# Redesigning a nanobody against pyruvate kinase

The target was a pyruvate kinase sequence from Bacillota, possibly a single domain: MIKGIIDRFECDLAVIEVDGHTVEYPKYLLPAEAEAGDVVIINGNQFTLDKEETKKRKQEIDELMNDLFED

The starting nanobody, numbered sequentially along its chain: EVQLVESGGGLVQPGGSLRLSCAASGGTLSIYPVGWFRQAPGKEREFVAAIVSAYGTTAYADSVKGRFTISADNSKNTAYLQMNSLKPEDTAVYYCAKNNPVYGWDWGQGTLVTVSS

Every structure and binding verdict here came from computation, and none from experiment.

## Design 1: A54L and N99S

Making A54L in the nanobody's CDR2 loop and N99S in CDR3 was predicted to impair binding. Leu54 reached target Gly37 as well as Ala36, but the shorter Ser99 only grazed target Leu64, where asparagine had rested. Binder Ser30 and Tyr55 also lost hydrogen bonds to the target's backbone, which may have outweighed the added contact. The starting sequence remained the current lead.

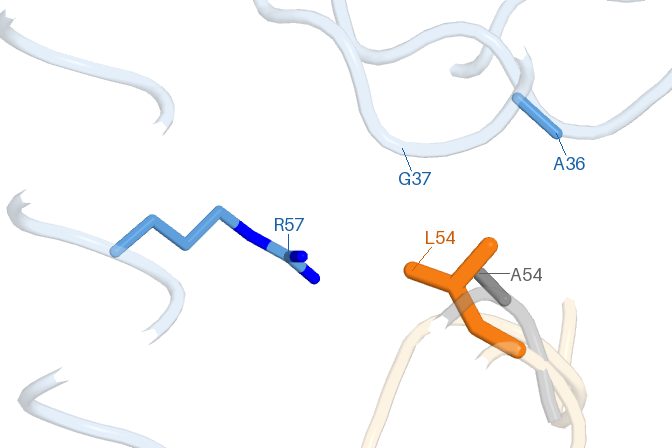
A54L beside target Ala36, Gly37 and Arg57, with the old side chain gray, the new one orange and target residues blue. These views use one predicted model apiece and draw its polar contacts as dashes; the text follows the consensus of the predictions, so the two can differ.

## Design 2: P33L and N99H

With P33L in CDR1 and N99H in CDR3, predicted binding was improved. Binder Pro33 had lain against Leu64 and Met65 on a target helix, and leucine extended that contact to Leu68, which binder Phe37 now met too. His99 preserved the contact with target Leu64. Fuller coverage of this greasy surface plausibly helped, though neither replacement was tested alone. This design became the current lead.

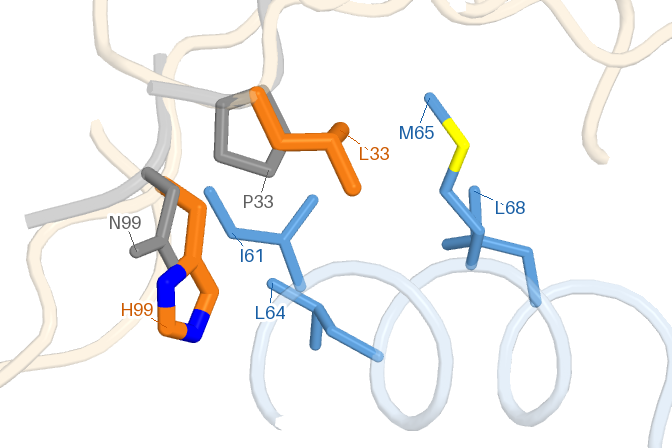
P33L and N99H with target Ile61, Leu64, Met65 and Leu68.

## Design 3: T28R and Y32W

The CDR1 replacements T28R and Y32W left predicted binding essentially unchanged. Arg28 exchanged threonine's hydrogen bond to target Asp7 for a salt bridge and reached target Thr22, but it also sat near the target's positive Arg8, so attraction and repulsion may have cancelled. Trp32 leaned on target Glu17 and hydrogen-bonded to it, just as tyrosine had. The pair was set aside.

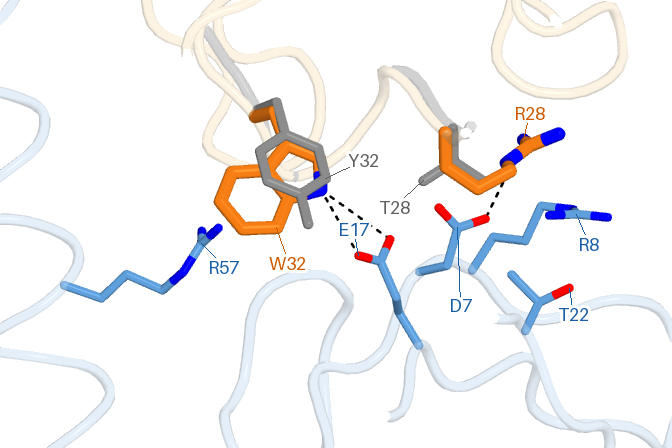
T28R and Y32W with target Asp7, Arg8, Glu17 and Thr22.

## Design 4: L33M and H99M

Introducing two methionines, L33M and H99M, gave a poorer predicted binder. Met99 touched target Leu64 as histidine had, while Met33 kept target Leu64 and Met65 but lost Leu68. That loss suggests that branched leucine fitted the helix better than a flexible chain of similar greasiness. The current lead stayed in place.

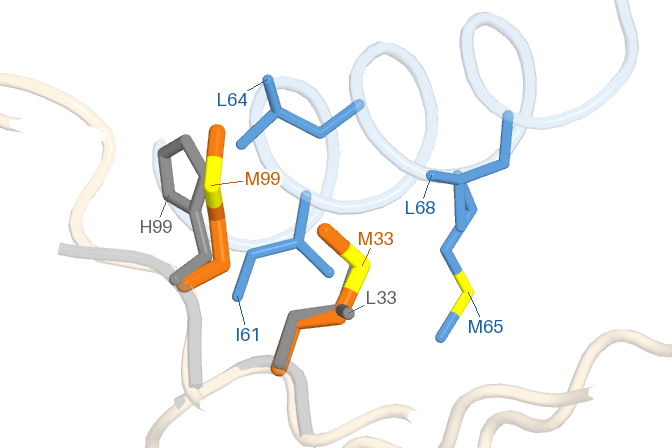
L33M and H99M against target Leu64, Met65 and Leu68.

## Design 5: Y32D and Y55I

Y32D in CDR1 and Y55I in CDR2 were predicted to impair binding severely and were dropped. The complex could not be modelled reliably, leaving only the old contacts as clues. Binder Tyr55 had nestled against target Gly37, Lys58 and Ile61 and hydrogen-bonded to Arg57 and the Gly37 backbone, bonds an isoleucine side chain cannot make. Binder Asp32, meanwhile, would probably repel target Glu17, the former partner of Tyr32.

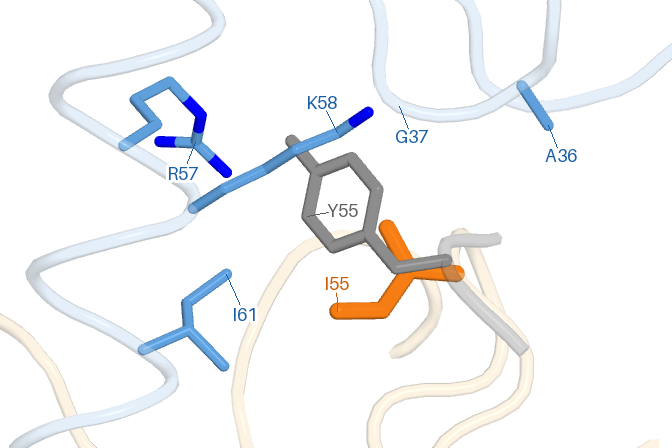
Y55I among target Gly37, Arg57, Lys58 and Ile61.

## Design 6: T28R and I31N

Pairing T28R with I31N in CDR1 produced a better predicted binder. Arg28 again formed a salt bridge with target Asp7 near Arg8, and lay along Glu17 and Thr22. Asn31 retained isoleucine's contact with target Ile5 and its backbone hydrogen bond to target Arg57, and added a hydrogen bond to Glu17. Since T28R had brought no net gain in design 3, the polar Asn31 was the likelier contributor, though the two may have cooperated. Both entered the current lead.

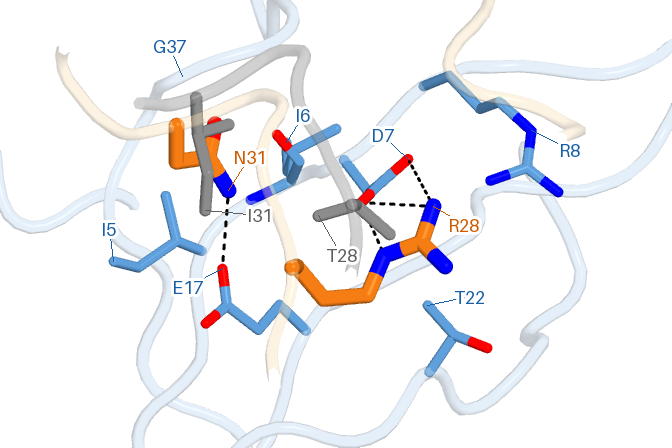
I31N and T28R with target Ile5, Asp7, Arg8, Glu17 and Thr22.

## Design 7: S30Y and N31L

After S30Y and N31L, predicted binding was sharply reduced. Tyr30 rested against target Asp7 and Ala36, and Leu31 against target Ile5, Asp7 and Glu17. However, serine's hydrogen bond to Asp7 and asparagine's to Glu17 both disappeared. Covering carboxylates without supplying polar partners is generally costly, which could explain the drop. Neither replacement was kept.

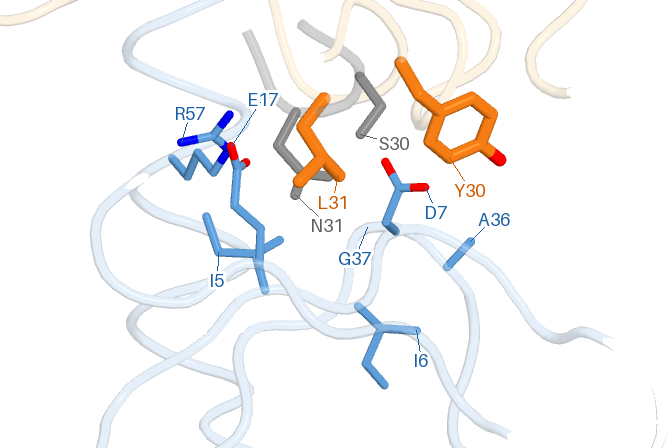
N31L and S30Y near target Ile5, Asp7, Glu17 and Ala36.

## Design 8: Y32W and T57L

Combining Y32W in CDR1 with T57L in CDR2 was predicted to improve binding. Trp32 maintained tyrosine's hydrogen bond and contact with target Glu17. Leu57 brushed target Ile61, Asp62 and Met65, whereas threonine had brushed only Met65, and binder Phe37 lost its contact with target Leu68. These modest shifts did not clearly explain the gain. The design took over as the current lead.

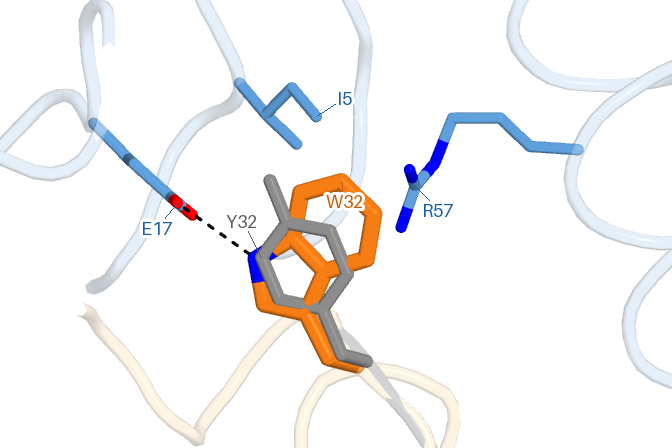
Y32W beside target Ile5, Glu17 and Arg57.

## Design 9: Y55T and A59I

The CDR2 pair Y55T and A59I made a far poorer predicted binder, with no dependable placement on the target. Threonine was probably too short to reproduce tyrosine's links to target Gly37, Arg57, Lys58 and Ile61. Isoleucine may also have crowded target Phe69, against which the binder's small Ala59 had fitted. The current lead was retained.

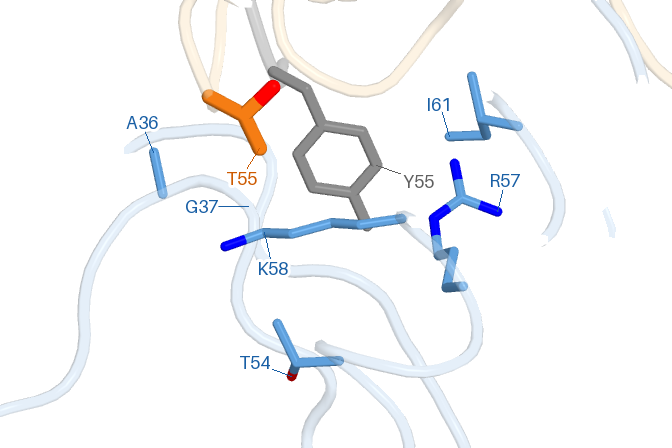
Y55T with target Gly37, Arg57, Lys58 and Ile61.

## Design 10: R28K and A59I

With R28K in CDR1 and A59I in CDR2, predicted binding was greatly reduced, and the binding geometry was uncertain. Lysine kept the positive charge but lacked the broad, flat tip with which Arg28 could engage target Asp7. Extra bulk beside target Phe69 was again a possible culprit. Both replacements were discarded.

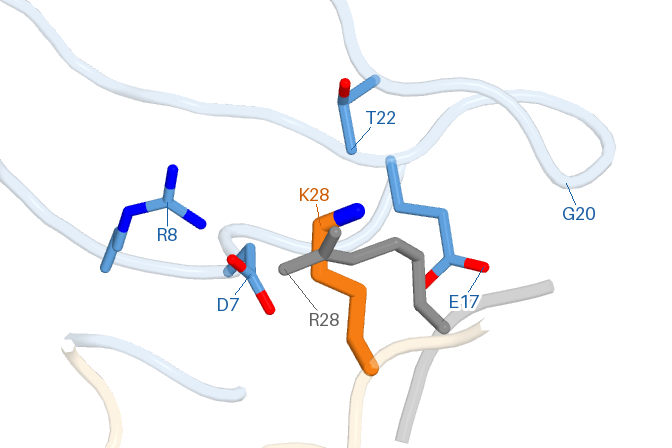
R28K near target Asp7, Arg8, Glu17 and Thr22.

## Design 11: R28K and N31S

R28K together with N31S was predicted to impair binding heavily, and no trustworthy complex emerged. In the current lead, Asn31 hydrogen-bonded to both target Glu17 and the backbone of target Ile6, a span that serine may have been too short to cover. Lysine could also have disturbed the salt bridge to target Asp7. Neither was carried forward.

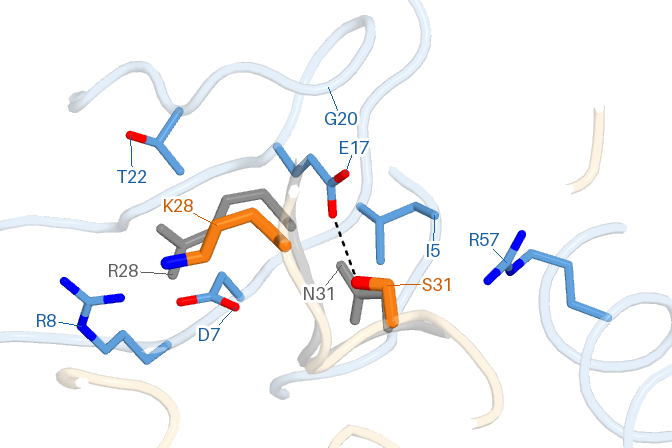
N31S and R28K with target Ile5, Asp7, Glu17 and Arg57.

## Design 12: G27L and V52I

Enlarging two binder residues, through G27L in CDR1 and V52I in CDR2, yielded a much poorer predicted binder. Gly27 had only skimmed target Gly20, while Val52 had sat against target Ile61. Losing glycine's flexibility or overfilling the space by the helix might have been responsible, but without a reliable structure the cause remained open. The current lead stood.

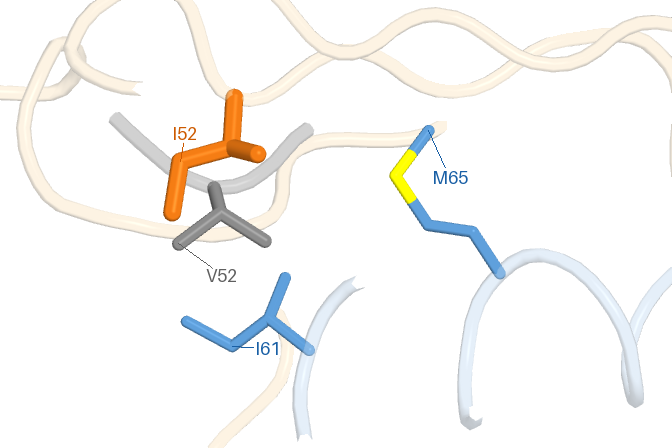
V52I next to target Ile61 and Met65.

## Design 13: R28I and N31S

When R28I accompanied N31S, predicted binding was strongly reduced. Ile28 settled against target Glu17, His21 and Thr22 but gave up the salt bridge to Asp7. Ser31 still hydrogen-bonded to target Glu17, yet missed the Ile6 backbone, and binder Ala54 slipped away from target Ala36. The new nonpolar contact apparently could not repay these losses, and the pair was dropped.

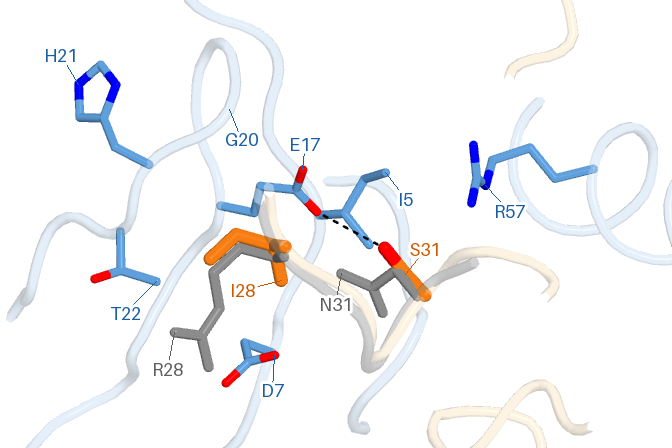
N31S and R28I with target Asp7, Glu17, His21 and Thr22.

## Design 14: R28T and Y55E

R28T and Y55E gave a far poorer predicted binder whose position on the target was unresolved. Threonine could not preserve arginine's salt bridge to target Asp7. Glutamate might seem a natural partner for target Arg57 and Lys58, but it removed the ring that had covered Gly37 and Ile61, possibly a greater loss. The current lead was unchanged.

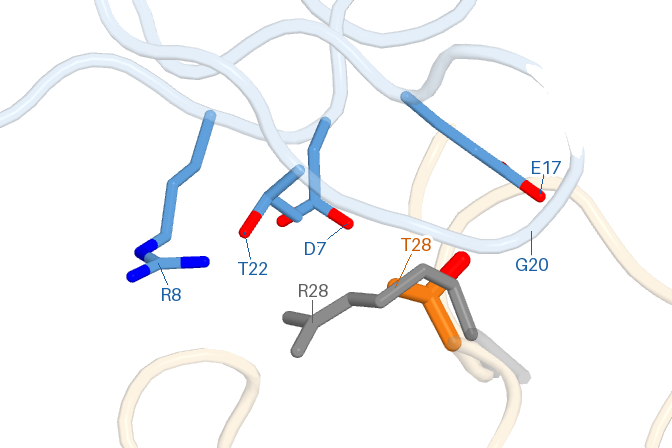
R28T, laid onto the earlier design's pose, with target Asp7, Arg8, Glu17 and Thr22.

## Design 15: N31K and T58L

N31K in CDR1 and T58L in CDR2 were predicted to impair binding drastically, leaving no convincing model of the complex. Although lysine could attract target Glu17, it may have been too long for asparagine's niche by target Ile5 and Ile6. Binder Thr58 had made only glancing contact with target Met65, so the role of its replacement was unclear. Neither was adopted.

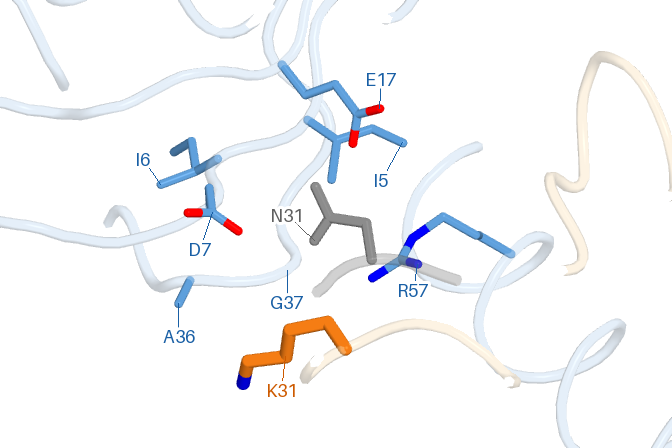
N31K among target Ile5, Ile6, Asp7, Glu17 and Arg57.

## Design 16: N31I and W32Y

With N31I and W32Y restoring two starting residues, predicted binding was reduced. Tyr32 made the same contacts with target Glu17 as tryptophan. Ile31 still touched target Ile5 but lost the hydrogen bonds to Glu17 and the Ile6 backbone, a plausible explanation that agreed with design 6. Binder Arg28 also lost contact with target Glu17. The current lead held.

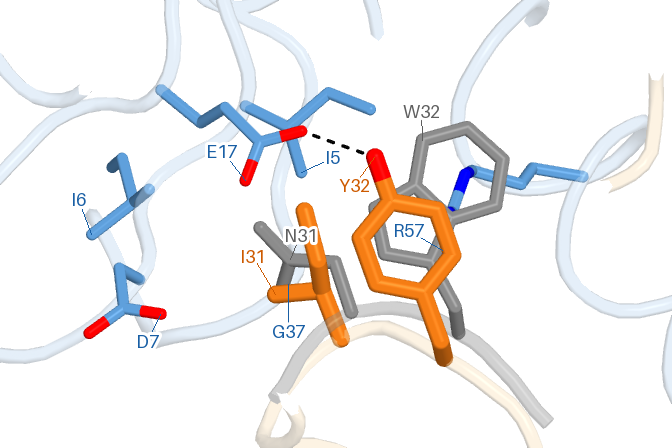
N31I and W32Y beside target Ile5, Ile6, Glu17 and Arg57.

## The overall best: T28R, I31N, Y32W, P33L, T57L and N99H

Design 8 finished on top, a far better predicted binder than the starting nanobody.

Its sequence: EVQLVESGGGLVQPGGSLRLSCAASGGRLSNWLVGWFRQAPGKEREFVAAIVSAYGLTAYADSVKGRFTISADNSKNTAYLQMNSLKPEDTAVYYCAKHNPVYGWDWGQGTLVTVSS

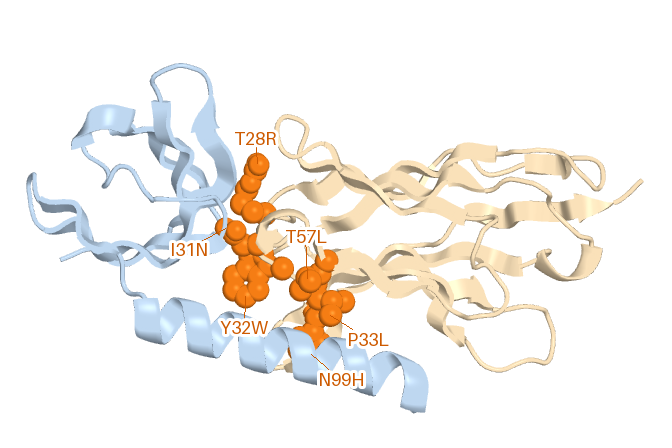
The whole final complex, with the target pale blue, the binder pale orange and side chains that differ from the start as orange spheres.

## What this target wants from a binder

Because replacements came in pairs, preferences at single positions remain inferences. Along the target's strands, the predictions favored hydrogen-bond donors in CDR1: binder Arg28 and Ser30 for target Asp7, and binder Asn31 and Trp32 for target Glu17, although tyrosine made the same contacts as Trp32. Asparagine seemed especially well sized, since it also reached the target's Ile6 backbone.

Along the target's helix, they favored close, largely nonpolar packing. Binder Leu33 and His99 covered target Leu64, with Leu33 and Ala50 meeting target Met65. Binder Val52 met target Ile61, while binder Phe47, Ala59 and Trp105 covered the target's Leu68 and Phe69 patch. Binder Tyr55 bridged strand and helix with an aromatic ring and hydrogen bonds.

The predictions disfavored every design that replaced binder Tyr55, gave up Arg28 or Asn31 once installed, or added bulk at Gly27, Val52, Ala54 or Ala59. Overall, they favored keeping polar partners on the target's acidic residues and placing well-fitted hydrophobic side chains against its helix.